Designing an antibody Fv against a bacterial DUF2442 domain-containing protein

The target is a bacterial DUF2442 domain-containing protein, or possibly one domain of it: MNPRVKAVKPNPDYTITLVFTNGEVKRFDVKPYLHVGIFRQLKDKSIFNSVKPFLGSVQWEHGQDFCPDTLYMDSVPEAA

The starting Fv, with heavy and light chains each numbered sequentially: VH: EVQLVQSGPELKKPGASVKVSCKASGYNITSYLLNWVRQAPGQGLEWMGWIVSKAVDATYADDFKGRFVFSLDTSVSTAYLQISSLKAEDTAVYYCERLSVVSNWGQGTLVTVSS VL: DIQVTQSPSSLSASVGDRVTITCITSTDVSNEVNWYQQKPGKVPKLLISGASSLVPGVPSRFSGSGSGTDFTLTISSLQPEDVATYYCLQNSTERSTFGQGTKVEIK

Computed backbone of the complex, before any changes:
């Protein structure tokens, strides 16, 4: 079972920094989704910055979320 | 091999400040959160909070909001714990810990605060 | 913050005894409880993550169980080198909490 999200921080470049329950810190790129369905709303920085942890994943204020496994598998380790 | 090497023991007077360092090697410190844990003499472990490099937004347990500040300098792979306005009850061993599938601990730094 | 209550505070047992330590959280933490061992004069060591996952290299006499609010660490046959203080840690949210610890001694 993949680690779950315990904390999230939105970044100015439409990425999110994720802290997982196993201590890993990874970055997930939201930009590919910004033209898709309800994710179009995330272009608004006030909405993008609303992201918070939710049920082992993340959720934005209008209900946008990702599968927890997608967040873990498609994110990359934070670089120095 | 992952190592966390902390600075040496400190003897301080009440009201002073102290800065404990935790130098990491064997891994990329931006890719794992770093916990700070306190253990007063003869007492149990207290989780103080954690820091991640990119966010610099540290998370603190309620009892450690205020006088305790975590920071990170990625250019030298070193985390810091600064304690201001030291009190006698701050006397403890302070540990840094990398949380992962296995847990890696620094050797601890004894801070003694006495008149 | 989530409160974590560990019991007993201390125990004495004979070599070969089964030892059970419990950890109760004030709210549902799913399986997000870790168990640590701290031998006298040593730094803590992770034994079990995610309530029941044994860390590689930890002897198989250690096991963990539970979910939700009630968690148990079991030592199936206590050995002299198991003299230590054991801590549970809930790690389900941004903020973590240690139990107060259980000191295990040999009679």

All structures and binding effects here come from computer modelling and scoring, not from measurement.

1. Heavy Ser31→Thr, in CDR-H1, is predicted to boost binding. Threonine keeps the backbone-to-backbone hydrogen bond with target Val25 but gives up serine's bond to the backbone of target Glu78. Next door, heavy Tyr32 gains contact with target Gly23, so the benefit may come from how the loop settles. This variant becomes the working design.

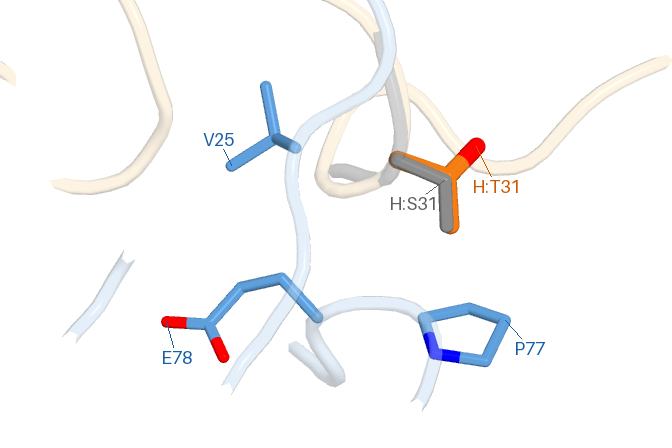
Heavy Ser31→Thr beside target Val25, Pro77 and Glu78, with the old side chain gray, the new one orange and the target's residues blue. Only one of the repeated predictions is pictured each time, with dashes for its possible hydrogen bonds; some don't hold up in repeat predictions, and the text doesn't count them.

2. Light Glu32→His in CDR-L1 and light Asn91→Tyr in CDR-L3 together are far inferior by the score. In the working design, light Glu32 hydrogen-bonds to target Thr21 and rests against it, while light Asn91 bonds to target Lys6 and the Thr21 backbone. The variant cannot be placed reliably on the target. The rings may fit this polar patch poorly, but neither can be blamed alone, and both are dropped.

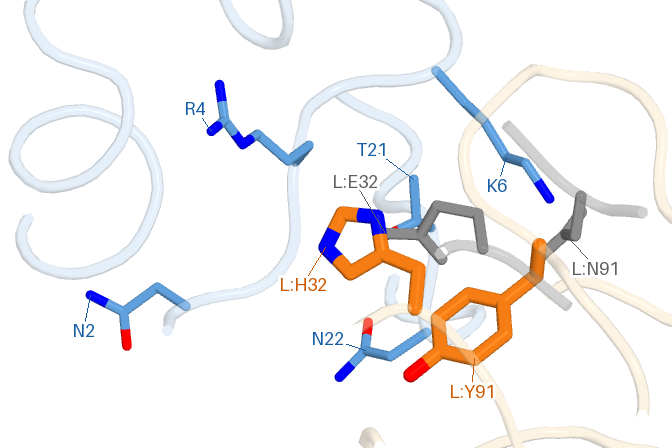
Light Glu32→His and Asn91→Tyr, with target Arg4, Lys6, Thr21 and Asn22.

3. Heavy Val56→Ile, in CDR-H2, is superior by the score and is carried forward. Both side chains lie against Lys9 on a target strand, so no new partner explains the gain. The extra carbon may simply cover the hydrocarbon part of that lysine better.

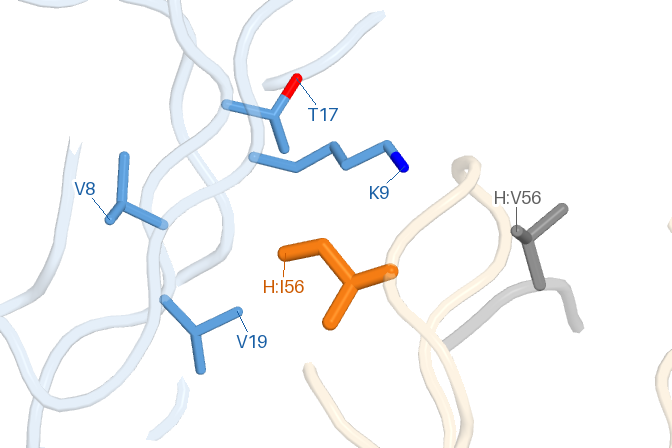
Heavy Val56→Ile near target Val8, Lys9, Thr17 and Val19, with the old binder laid onto the new pose.

4. Heavy Ser53→Lys, also in CDR-H2, is predicted to diminish binding. Serine has no lasting contact with the target, whereas lysine forms a salt bridge with target Glu78 and a hydrogen bond to the backbone of target Ala79. It also brings its positive charge close to target Arg27, and that repulsion may outweigh the new bonds. Serine stays.

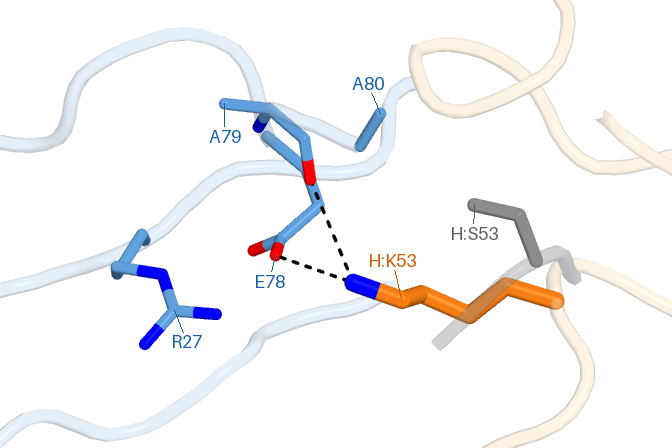
Heavy Ser53→Lys among target Arg27, Glu78, Ala79 and Ala80.

5. With heavy Ser100→Leu in CDR-H3, the variant is inferior by the score and is set aside. Serine only grazes target Asn22, and leucine does little more, brushing target Asn22 and Glu24. Heavy Ile56 picks up target Val8, but heavy Tyr32 loses target Gly23. These polar neighbours probably offer leucine little chance of burial.

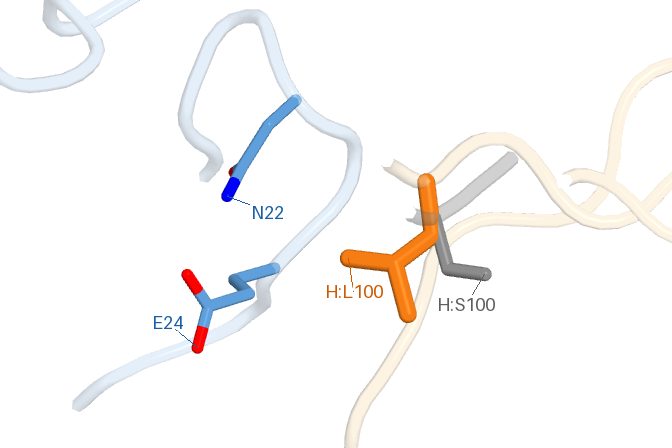
Heavy Ser100→Leu next to target Asn22 and Glu24.

6. Pairing heavy Tyr32→Ser in CDR-H1 with light Thr93→Trp in CDR-L3 is predicted to diminish binding sharply. Tryptophan keeps the backbone hydrogen bond to target Lys6 and reaches target Leu55 and Gly56. Serine, however, loses the tyrosine's packing against target Gly23 and Glu24, and heavy Thr30 lets go of target Glu78 through Ala80. A loosened CDR-H1 is a plausible cause despite new contacts elsewhere, though the changes are not separated. Neither is kept.

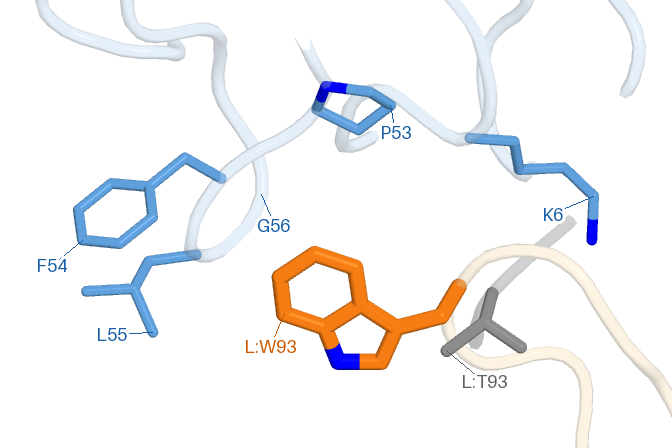
Light Thr93→Trp with target Lys6, Leu55 and Gly56.

7. Heavy Leu99→Ala in CDR-H3, with light Ser92→Lys and Ser96→Glu in CDR-L3, is predicted to boost binding. Where light Ser96 hardly reaches target Lys6, glutamate forms a salt bridge, and light Asn91 now bonds to that lysine through its backbone instead. Alanine gives up leucine's packing on target Asn22, light Lys92 stays marginal, and heavy Tyr32 loses target Gly23. The salt bridge is a likely contributor, but it is not tested alone. All three changes enter the working design.

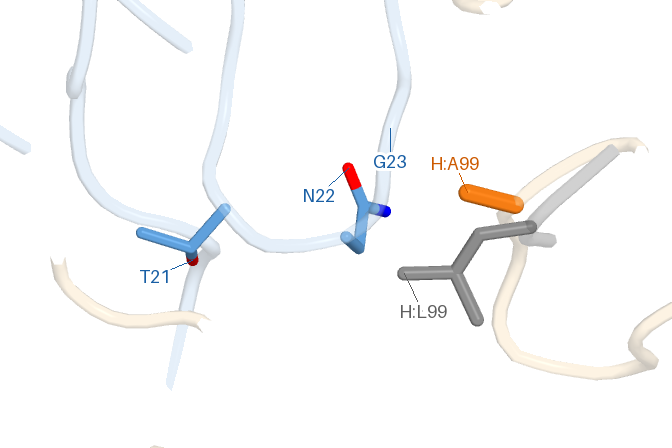
Heavy Leu99→Ala beside target Thr21, Asn22 and Gly23.

8. Light Asn31→Phe, in CDR-L1, leaves predicted binding about the same. Asparagine makes no consistent contact, and phenylalanine only skims target Met1. The position seems too peripheral for a ring to help, so asparagine remains.

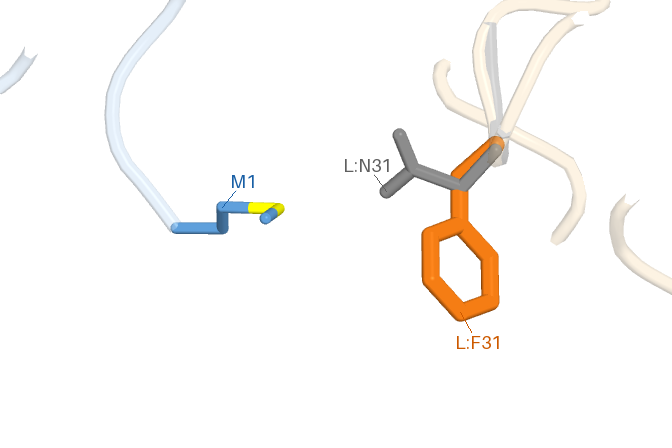
Light Asn31→Phe near target Met1.

9. The variant with heavy Thr31→Ile and light Glu96→Leu is far inferior by the score and is discarded. Isoleucine preserves threonine's backbone bond with target Val25 and its contact with target Pro77. Leucine cannot form the salt bridge to target Lys6, and extra CDR-H2 packing on target Ala7 and Thr17 does not compensate. Losing the charge pair is the most visible explanation, although isoleucine may carry its own cost.

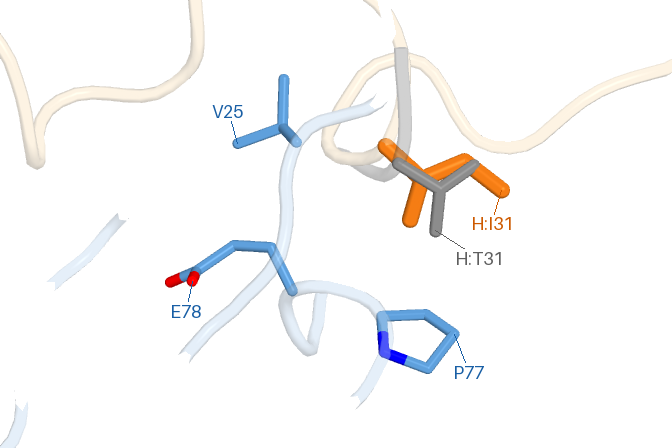
Heavy Thr31→Ile with target Val25, Pro77 and Glu78.

10. Heavy Tyr32→His comes out about level by the score. Histidine lies against target Glu24 as tyrosine does and adds target Gly23, while heavy Lys54 and Ile56 gain target Ala80 and Ala7, respectively. A smaller aromatic ring apparently does the same job. The working design keeps tyrosine.

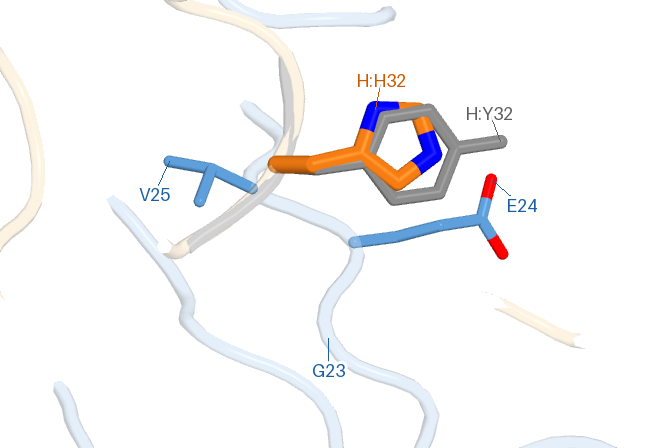
Heavy Tyr32→His beside target Gly23, Glu24 and Val25.

11. Heavy Ile56→Trp makes no appreciable difference to predicted binding and is not adopted. Isoleucine rests on target Lys9, whereas tryptophan spreads across target Ala7, Val8, Lys9, Thr17 and Val19. These strands evidently have room for a large group, but the contacts do not explain why the wider coverage earns nothing.

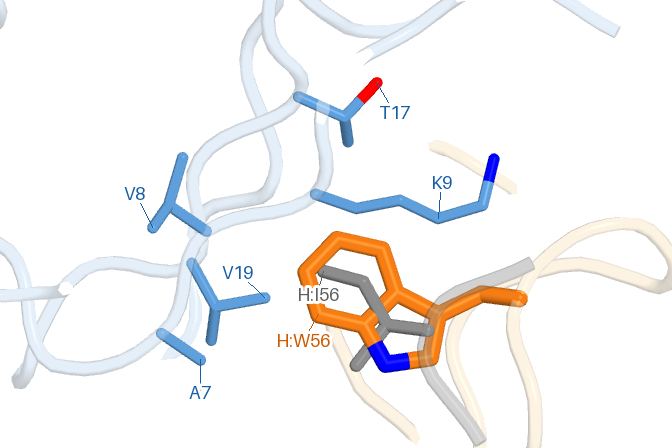
Heavy Ile56→Trp with target Ala7, Val8, Lys9, Thr17 and Val19.

12. Combining heavy Thr31→Ile, heavy Ala99→Ser and light Asn91→Ala is predicted to diminish binding greatly. The two heavy positions keep their contacts, but heavy Thr30 no longer sits against target Ala79 and Ala80. Light Ala91 retains its backbone bond to target Lys6 and loses the bond to the target Thr21 backbone. The cost cannot be assigned to one change, though heavy Ile31 also features in variant 9. None is retained.

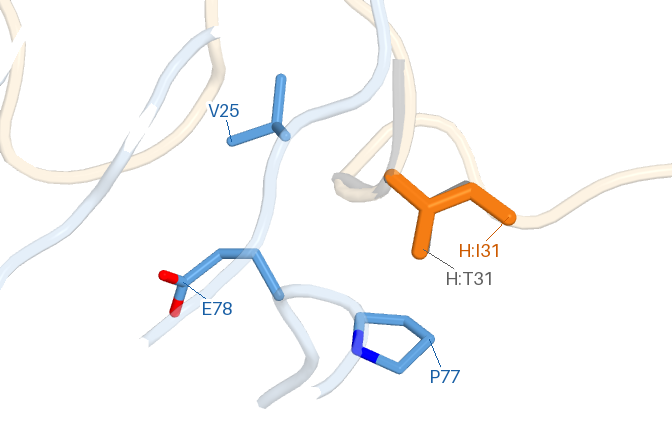
Heavy Thr31→Ile alongside target Val25, Pro77 and Glu78.

13. Heavy Ser100→Tyr with light Thr93→Arg is inferior by the score. Tyrosine turns a glancing contact with target Asn22 into packing and a backbone-to-backbone hydrogen bond. Arginine, like threonine, scarcely meets target Lys6, and light Asn91 loses its backbone bond to that lysine. Added positive charge near the lysine may be unfavorable, but either change could be responsible. The working design is unchanged.

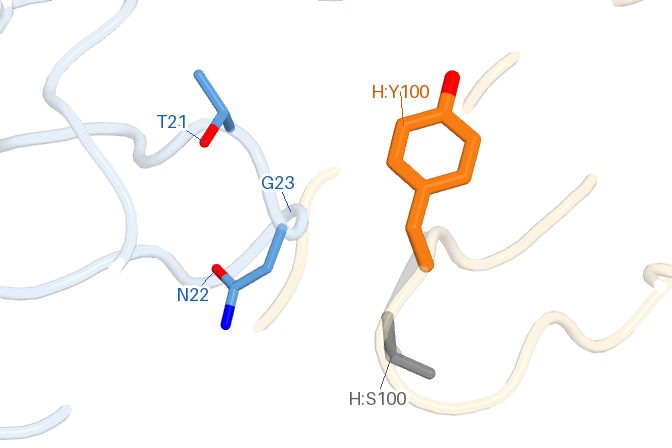
Heavy Ser100→Tyr near target Thr21, Asn22 and Gly23.

14. For light Asn31→Asp, Lys92→Tyr and Glu94→Ala together, predicted binding is essentially unchanged. Aspartate just reaches target Met1, tyrosine brushes target Lys6 and Thr21 as lysine does, and alanine keeps only a faint contact with target Lys6. All three appear to sit at the rim of the interface, and none is carried forward.

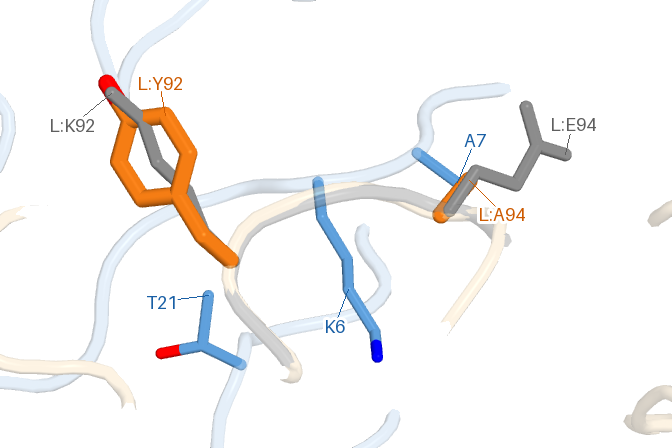
Light Lys92→Tyr and Glu94→Ala, with target Lys6, Ala7 and Thr21.

15. Heavy Val52→Arg and Ile56→Ala, both in CDR-H2, give a variant that is far inferior by the score. Arginine keeps valine's contact with target Val25 and extends to target Val19 and Lys9, while alanine loses touch with the target. Light Asn91 also loses its backbone bond to target Lys6. Replacing hydrophobic cover on target Lys9 with a like charge plausibly hurts, and the pair is rejected.

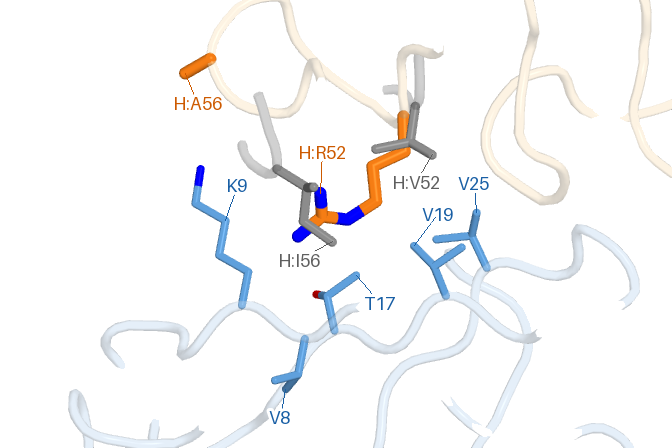
Heavy Val52→Arg and Ile56→Ala, with target Lys9, Val19 and Val25.

16. Heavy Tyr32→Ile plus heavy Ala99→Val is predicted to diminish binding severely. In the working design, tyrosine lies on target Glu24 and alanine sits lightly by target Asn22 and Gly23. The variant yields no dependable bound structure, so its contacts cannot be read. Beta-branched side chains might crowd this target turn, but that is conjecture. Both changes are dropped.

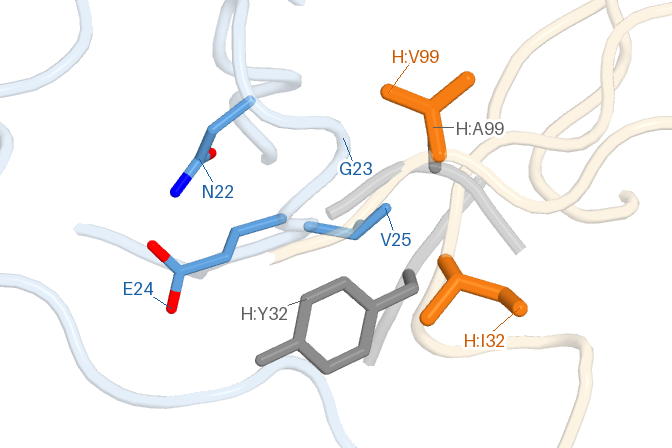
Heavy Tyr32→Ile and Ala99→Val, with target Asn22, Gly23, Glu24 and Val25.

17. Heavy Val101→Asp in CDR-H3 with light Asn91→Val is superior by the score, and both join the working design. Aspartate, like the valine before it, only grazes target Asn22. Light Val91 keeps the backbone bond to target Lys6 but loses the bond to the target Thr21 backbone. The contacts do not explain the gain, though they suggest that the lost bond is dispensable.

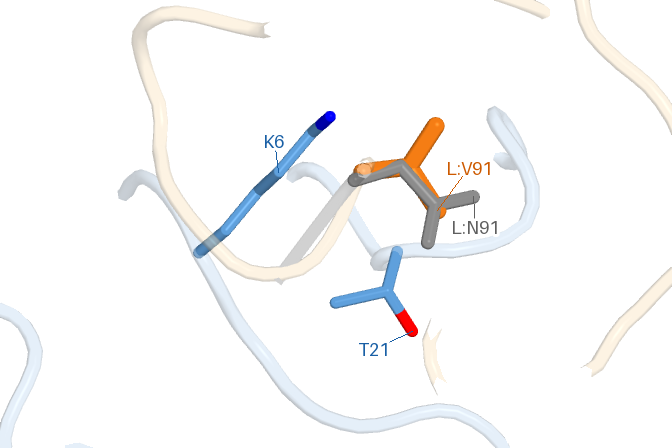
Light Asn91→Val beside target Lys6 and Thr21.

18. Heavy Ile56→Val, heavy Asp101→Asn and light Glu32→Asp together roughly tie with the working design by the score. Isoleucine by now covers target Ala7, Val8, Lys9 and Thr17, of which valine keeps only Lys9. Heavy Asn101 remains marginal at target Asn22, and light Asp32 preserves the hydrogen bond and packing with target Thr21. These conservative changes seem tolerated as a set, though opposing effects could cancel. They are not adopted.

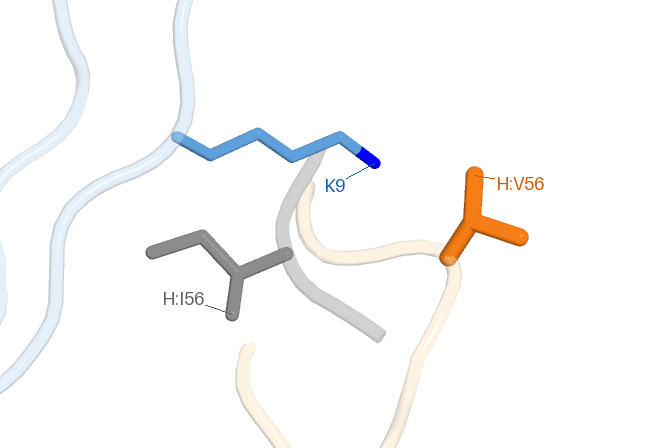
Heavy Ile56→Val at target Lys9, with the old binder laid onto the new pose.

The best design overall is variant 17, which is far superior to the start by the score and has a confidently predicted interface. It carries heavy Ser31→Thr, Val56→Ile, Leu99→Ala and Val101→Asp, with light Asn91→Val, Ser92→Lys and Ser96→Glu.

Its sequence: VH: EVQLVQSGPELKKPGASVKVSCKASGYNITTYLLNWVRQAPGQGLEWMGWIVSKAIDATYADDFKGRFVFSLDTSVSTAYLQISSLKAEDTAVYYCERASDVSNWGQGTLVTVSS VL: DIQVTQSPSSLSASVGDRVTITCITSTDVSNEVNWYQQKPGKVPKLLISGASSLVPGVPSRFSGSGSGTDFTLTISSLQPEDVATYYCLQVKTERETFGQGTKVEIK

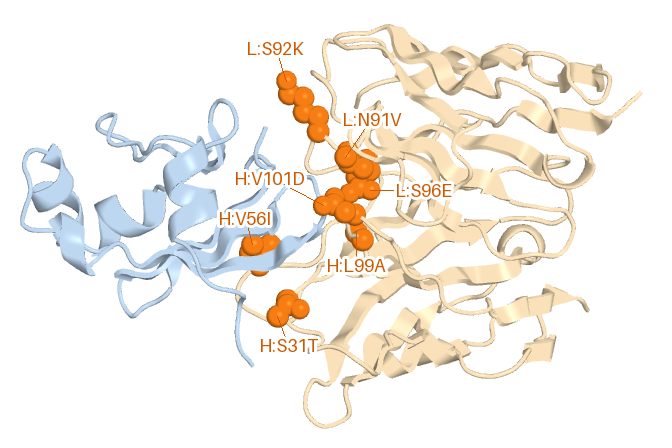
The whole final complex, with the target pale blue, the binder pale orange and the side chains that differ from the start as orange spheres.

The predictions favor a binder whose CDR-H1 pairs backbone to backbone with target Gly23 and Val25, through heavy Leu33 and Thr31, while heavy Thr30 holds target Glu78 through Ala80. Threonine is preferred to serine at heavy 31, and a ring, either tyrosine or histidine, suits heavy 32 against target Glu24. The target's strands favor hydrophobic cover from heavy Trp50, Val52 and Ile56, with no extra benefit from tryptophan at heavy 56.

On the light chain, the favored arrangement has glutamate at 96 paired with target Lys6 and an acidic side chain at 32 bonding to target Thr21. Light 91 reaches target Lys6 through its backbone and can be valine, at least alongside heavy Asp101.

The predictions argue against positive charge near target Arg27 and against leucine at heavy 100. With less certainty, because these changes come in combinations, they also disfavor arginine near target Lys6 or Lys9, isoleucine at heavy 31, losing the ring at heavy 32 or the acid at light 96, and placing rings at both light 32 and 91. Extra contact alone is a poor guide here, since several larger side chains touch more of the target without improving predicted binding.